# Side-chain changes in a minibinder for an S26 family signal peptidase

The target is an S26 family signal peptidase from Mediterraneibacter.

Target sequence: MLKNKYTVEFDSLMEIIETKLSQGSEVIILATGNSMMPLFKHKRDQVCLIKERNLKKYDMILYRRLNGQYVLHRIVGKNSDGFILRGDNQLENEYSIQLEQVIAKVISFKRKGKDYRCTNLIYSCYARVWVNTCWLRHLILKIKVVLSTFSSVWK

Starting binder: QEIDLALEQYNPDAEPDEDGPSADEMLAMLEETMEKIKNSKDPALRRWYRLAKRRYDMIKANPAAASKMEYHPVRFRQ

Predicted complex (target, then binder):
Amino acid sequence: MLKNKYTVEFDSLMEIIETKLSQGSEVIILATGNSMMPLFKHKRDQVCLIKERNLKKYDMILYRRLNGQYVLHRIVGKNSDGFILRGDNQLENEYSIQLEQVIAKVISFKRKGKDYRCTNLIYSCYARVWVNTCWLRHLILKIKVVLSTFSSVWK
Amino acid sequence: QEIDLALEQYNPDAEPDEDGPSADEMLAMLEETMEKIKNSKDPALRRWYRLAKRRYDMIKANPAAASKMEYHPVRFRQ
């Protein structure tokens, strides 16, 4: 697929970021998108990235999909085919993510203007609770759909 | 040493963001970025400078392109 001139320029900027990470620099970027809600909100929060190969369940990582898209999601597991990722606001897993696709790990973040480390006890507990209660979020969303349907029927 | 830079991503399919920076604001951010790193000997920052200058020239020549730029602040910290 041929990329236009401006898409090539963005890929070049991302290569510079990857180079700085490989040199041992920390890189701080703005969180974009809502796939990591409720922890991060689009353009409200910032994440601090480092290059790291030793990745564990619950780590938040920046990786590049095979289609070239850059994604920041949470490791929810690993199997023989690779890492299993899911955004905190998503219900479906992404499978077979290889270590070679991983660009960086989040070590700290600024949320609503306050700085936190990913090892913070409260946020460690949040991560564990949130990952393991995905089924409950499925149920809540089903209930919301049913209630919205009833509301639209009544005048 | 901390170096604050701006990363602007061109997206021809982007919808205008009324809360986003204007073309003049983007030009000012790019000027600030270029000034911060204009004398850097770091090859990565030299590449950043060249890309920032190209984006500056593009927006200057066509301010309507600013509505298709997604702004992403980036900070490098050693």

All structures here, and every judgement of whether a change strengthens, weakens or preserves binding, are computed rather than measured.

## The binder's second helix

Trial 1 is W48F. Binder W48, in the second helix, rests against L13 and I16 of a target helix. When binding is modelled, the variant holds the target far more strongly than the starting design, and it becomes the reference. F48 keeps the same partners, although binder V74 loses contact with target I29. The smaller, wholly nonpolar ring probably fits these aliphatic side chains better than the bulky indole.

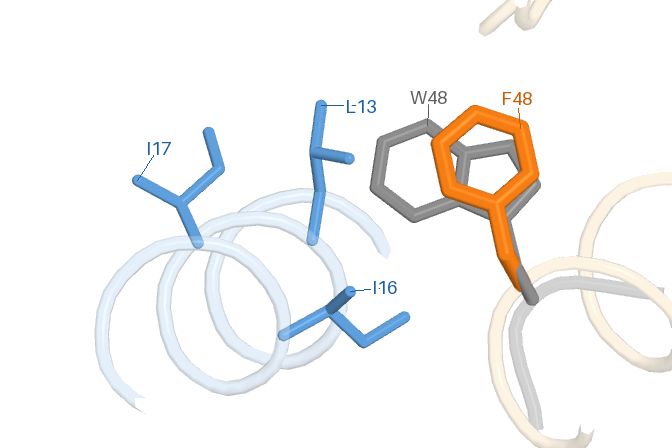
W48F beside target L13, I16 and I17, with the old side chain gray, the new one orange and target residues blue, as in the other close-ups. These views use one predicted model apiece and draw its polar contacts as dashes; the text counts only contacts that most of the models share.

Trial 2 is R55H, further along this helix, where arginine forms a salt bridge with target E9. Compared with the reference, the change produces much tighter predicted binding and is carried forward. H55 has no lasting target contact in this model, but binder R47 gains a hydrogen bond to target T19, and binder V74 regains target I29. Removing a long, charged side chain may let the binder settle better as a whole.

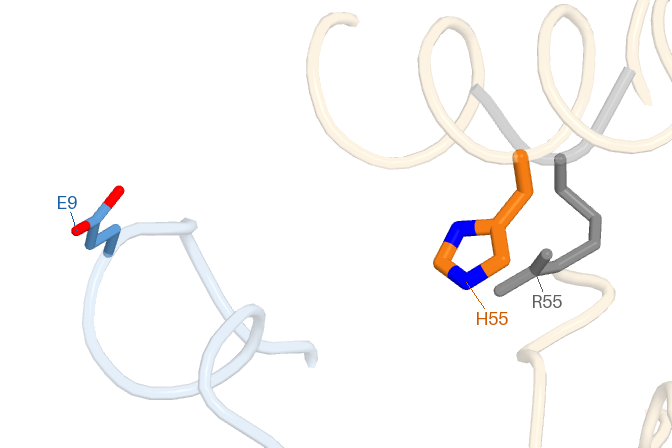
R55H shown with target E9.

Trial 3 is L51M. Binder L51 lies between those two positions, against target S12 and L13. For this variant the predicted affinity declines, so leucine stays. Methionine keeps those partners and reaches target I16. Elsewhere, binder Q9 gains a hydrogen bond to the backbone of target E9, while the R47 bond to target T19 disappears. The extra reach may not repay the cost of ordering a more flexible side chain.

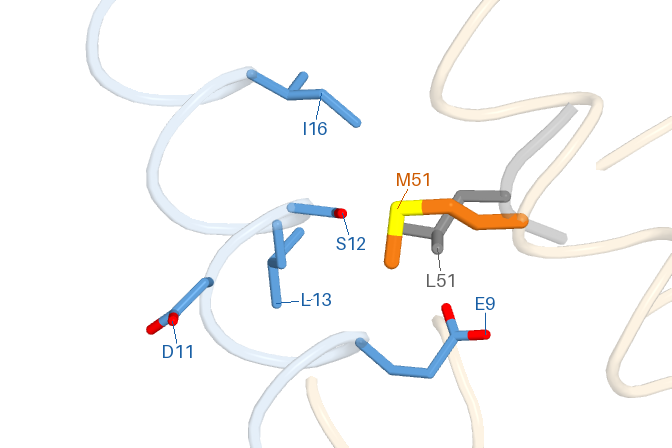
L51M among target E9, D11, S12, L13 and I16.

## The binder's strands and neighbouring helix

Trial 4 is R77S. In the binder's second strand, R77 pairs its backbone with target E26, forms a salt bridge with the same residue and leans on target I28. The variant is predicted to bind far less strongly than the reference and is dropped. It has no reliable placement on the target. Serine could still make a backbone hydrogen bond, so the missing charge and length are the likelier cause.

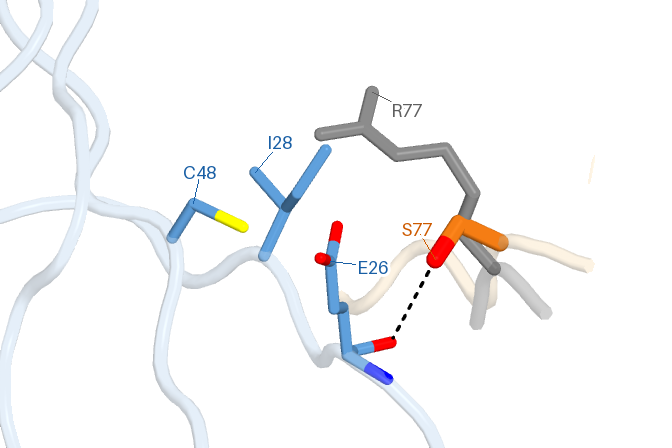
R77S near target E26, I28 and C48.

Trial 5 is D4A, at a position in the binder's first strand with no persistent target contact. The change produces much looser modelled binding and is not kept. Alanine also stays clear of the target, while binder Q9 and R75 gain hydrogen bonds to the target's E9 backbone and Q46, respectively. These contacts do not explain the loss; the aspartate may support the binder's own fold.

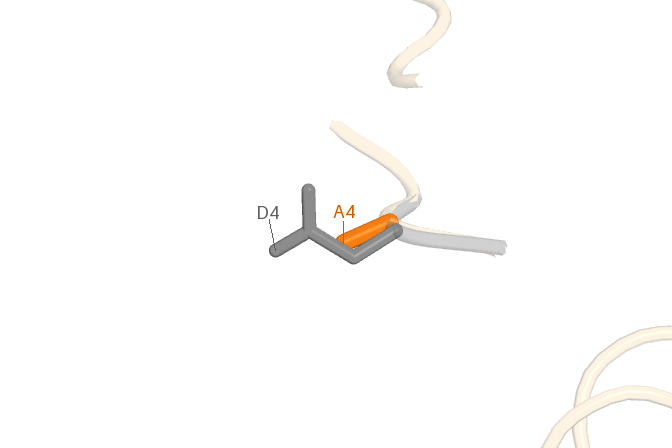
D4A, with no target residue near enough to draw.

Trial 6, L51I, returns to the helical leucine that meets target S12 and L13. The computed affinity falls sharply, and the reference stands. No dependable bound arrangement emerges. Isoleucine is as large as leucine but branches next to the backbone, which suits a helix less well. Taken with L51M, this suggests that the site needs leucine's particular shape as well as its hydrophobicity.

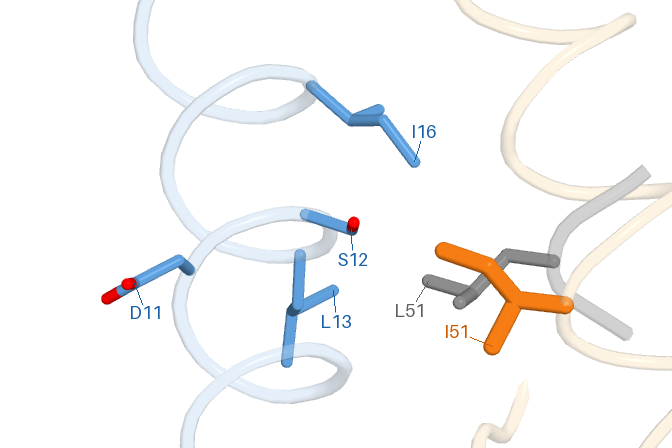
L51I beside target D11, S12, L13 and I16.

## The second strand along the target's strand

Trial 7 is H72F. Binder H72, in the second strand, touches target L13. Modelled against the target, the variant binds far more weakly than the reference and is set aside. Phenylalanine contacts target F10, L13 and T32, and the binder shifts. Binder V74 and F76 now meet target I17, and H55 hydrogen-bonds to target E9, but R47 lets go of target T19. The larger, nonpolar ring may draw the binder into a poorer overall fit despite the added contacts.

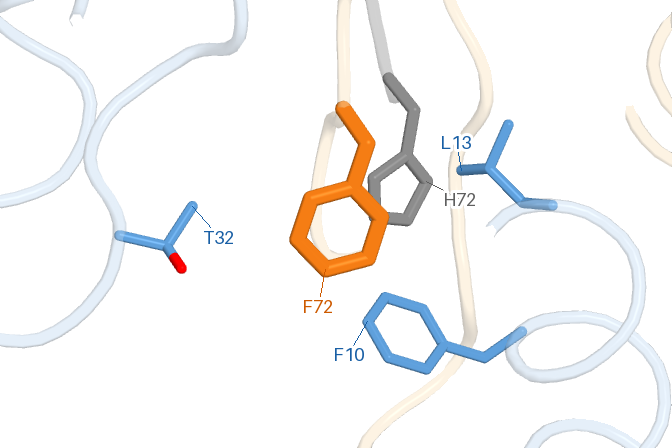
H72F with target F10, L13 and T32.

Trial 8 is P73D, replacing a binder proline that sits against target L30. Predicted binding is much looser than for the reference, so proline remains. Aspartate only grazes target I28, I29 and L30. A carboxylate is a poor partner for this nonpolar stretch, and losing the rigid proline may also loosen the strand.

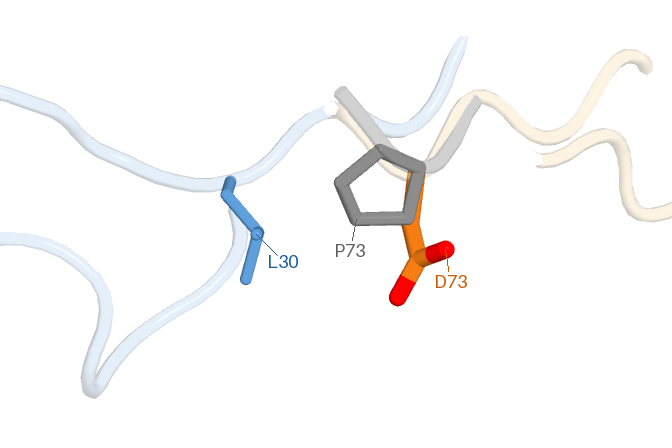
P73D next to target L30.

Trial 9 is R77M, again replacing the binder arginine that engages target E26 and I28. The predicted affinity drops steeply, and the change is discarded. As with serine, the position of the binder is uncertain. Methionine supplies much of arginine's length without its charge, so the two results together point to the salt bridge with target E26 as important.

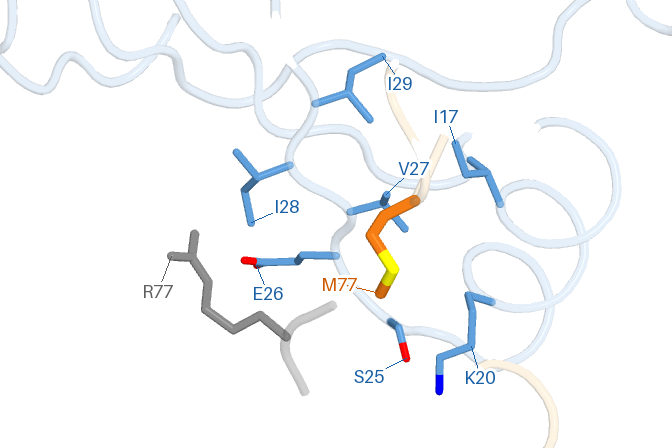
R77M laid onto the earlier design's pose, near target K20, S25, E26, V27 and I28.

Trial 10 is V74Y. Binder V74 nestles against target L13 and I29, where the target's helix and strand meet. The variant is expected to bind far less strongly than the reference and goes no further. The model cannot place it with confidence. Tyrosine is probably too large for this space, and it brings a hydroxyl into nonpolar surroundings.

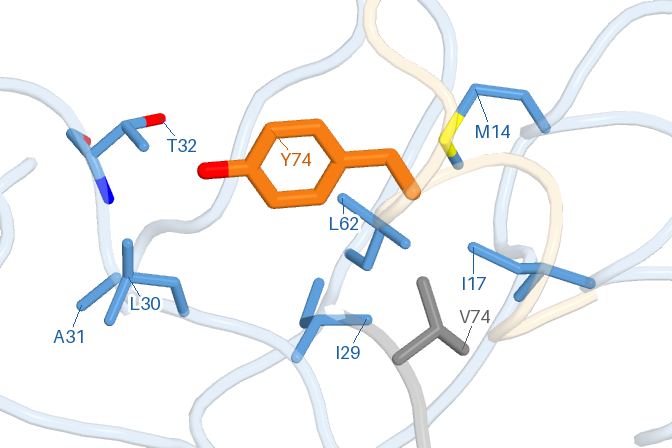
V74Y laid onto the earlier design's pose, among target M14, I17, I29, L30, A31 and T32.

Trial 11 is F76V. The ring of binder F76 lies against target K20 and V27. The change produces much weaker computed binding, and phenylalanine is retained. The variant finds no well-defined position on the target. Valine suits a strand, but it is probably too short to cover both V27 and the aliphatic stem of K20.

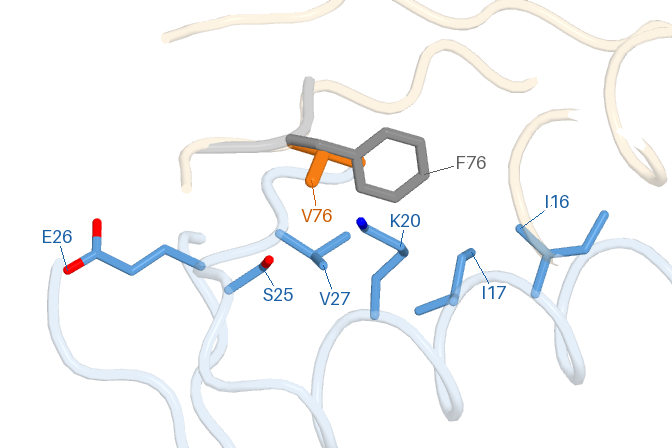
F76V with target I16, I17, K20, S25, E26 and V27.

Trial 12 is V74W, another replacement for the binder valine between target L13 and I29. The modelled affinity declines greatly, leaving the reference unchanged. Here too the complex is poorly defined. Both large aromatics give the same result, which suggests that there is little spare room and that bulk pushes the paired strands apart.

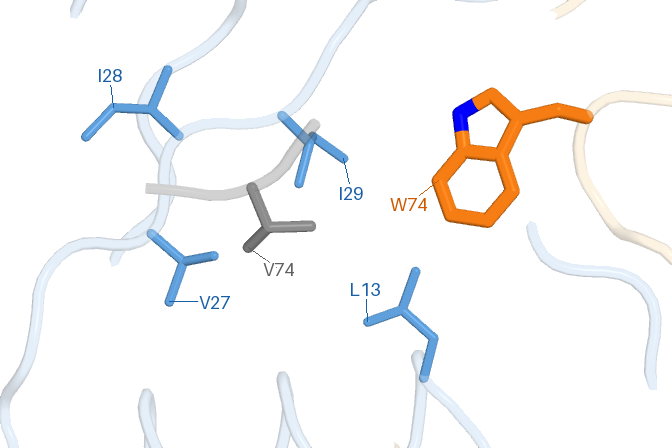
V74W laid onto the earlier design's pose, beside target L13, V27, I28 and I29.

## Around the edges of the target's helix

Trial 13 is R50F. Binder R50, in the second helix, forms a salt bridge with target D11. The variant is predicted to bind about as strongly as the reference and is not adopted. Phenylalanine makes no sustained target contact, and the hydrogen bond from binder R47 to target T19 is lost. The D11 bridge probably contributes little, as is common for ion pairs exposed to water.

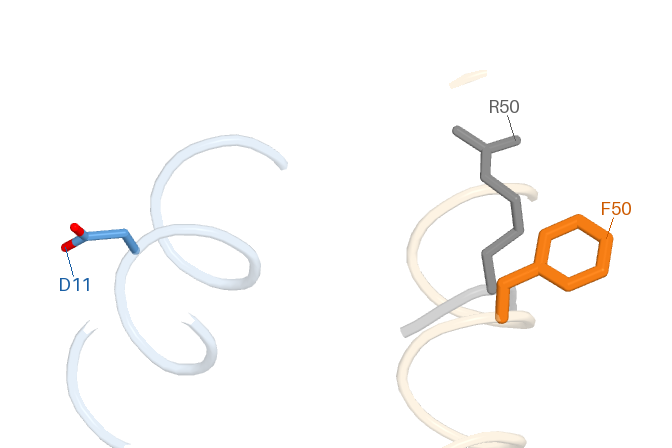
R50F shown with target D11.

Trial 14 is R47Q. Binder R47 lies against target D11 and I16, forms salt bridges with D11 and E15, and hydrogen-bonds to T19. Compared with the reference, the change gives roughly equivalent predicted binding, so arginine stays. Glutamine keeps only the contact with target I16. The polar network thus appears dispensable, perhaps because its attraction barely offsets the cost of shedding water.

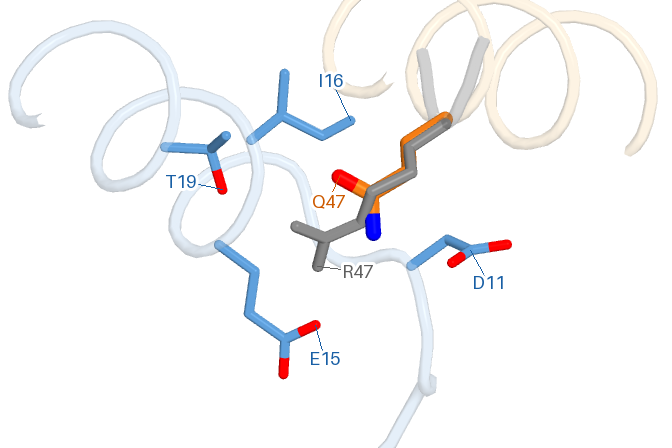
R47Q among target D11, E15, I16 and T19.

Trial 15 is E8F, at a position in the binder's first strand that does not consistently touch the target. The computed affinity holds about steady, and the change is left out. Phenylalanine finds no partner either, and binder R47 again loses its bond to target T19. The side chain probably points away from the interface, where added hydrophobic surface has nothing to cover.

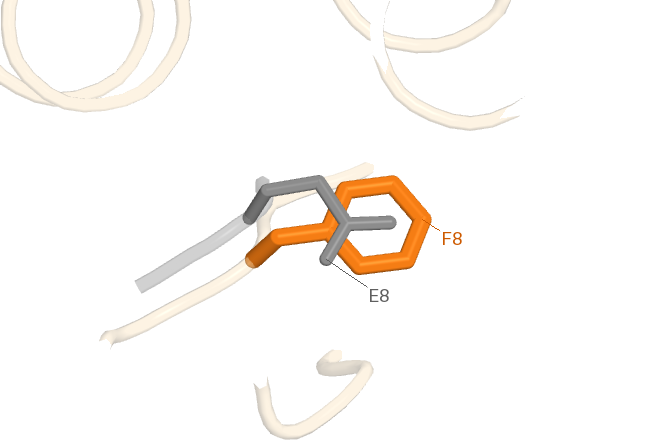
E8F, with no target residue within drawing range.

Trial 16 is Q9L, one position along, where the binder's glutamine only brushes target L13. The variant is predicted to bind more strongly than the reference and takes its place. Leucine settles against target Y6, E9 and F10, and binder H72 gains a hydrogen bond to target Y6. A nonpolar side chain probably covers this aromatic patch better than an amide, and may help position Y6 for the histidine.

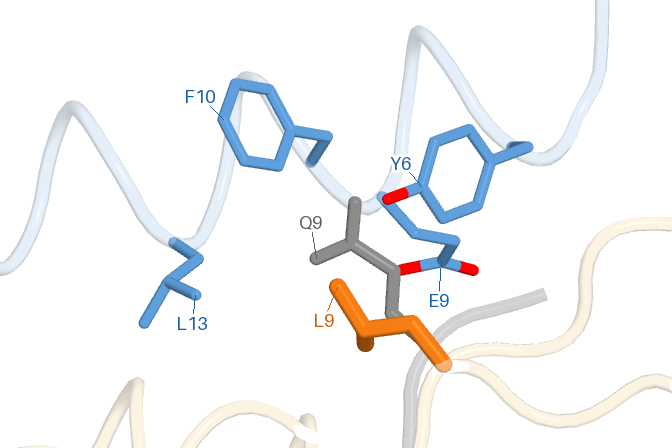
Q9L beside target Y6, E9, F10 and L13.

Trial 17 is A44P. Binder A44, early in the second helix, touches target T19 and K20. Modelled binding is about the same as for the reference, so alanine is kept. Proline preserves those contacts and adds target Q23. It is often tolerated near the start of a helix, and the extra contact is probably too peripheral to matter.

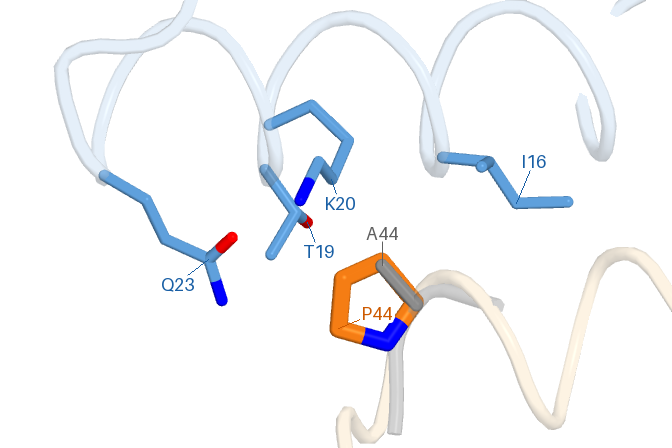
A44P with target I16, T19, K20 and Q23.

## The assembled interface

The best design carries W48F, R55H and Q9L. It is predicted to bind far more strongly than the starting design, with a confidently modelled interface.

Final binder: QEIDLALELYNPDAEPDEDGPSADEMLAMLEETMEKIKNSKDPALRRFYRLAKRHYDMIKANPAAASKMEYHPVRFRQ

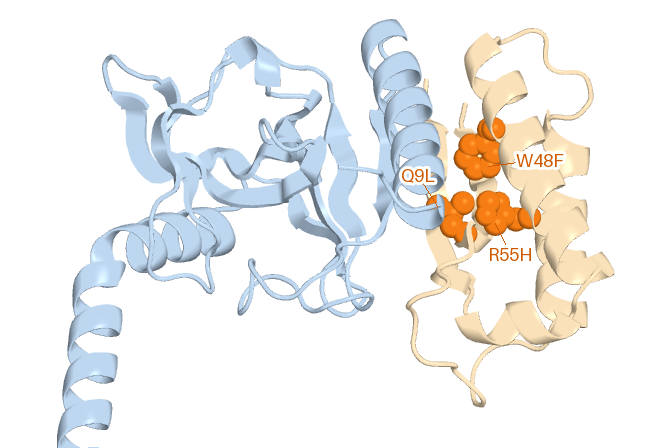
The final complex, with the target pale blue, the binder pale orange and side chains that differ from the start as orange spheres.

The predictions favor a binder that covers the nonpolar face of the target's helix while pairing with the adjacent strand. Against target S12, L13 and I16, they prefer phenylalanine to tryptophan at binder position 48, and leucine to methionine or isoleucine at 51. Near target Y6, E9 and F10, they favor leucine at binder position 9 and histidine at 55 and 72. In the final model, binder H55 rests against target E9, R54 forms a salt bridge with it, and H72 hydrogen-bonds to target Y6.

Along the target's strand, binder R75 and R77 make backbone hydrogen bonds to target I28 and E26. The favored binder side chains are proline at 73 against target L30, a compact valine at 74 against I29, an aromatic ring at 76 over K20 and V27, and positively charged arginine at 77 for E26.

The predictions argue against large aromatics at binder position 74, phenylalanine at 72, an acid at 73, a short side chain at 76 and neutral residues at 77. They also favor keeping binder D4, although it lies off the interface. Binder positions 8, 44, 47 and 50 tolerate the changes tried. Across these trials, a close fit appears to matter more than extra contacts, and the salt bridge to target E26 more than those to the target's helix.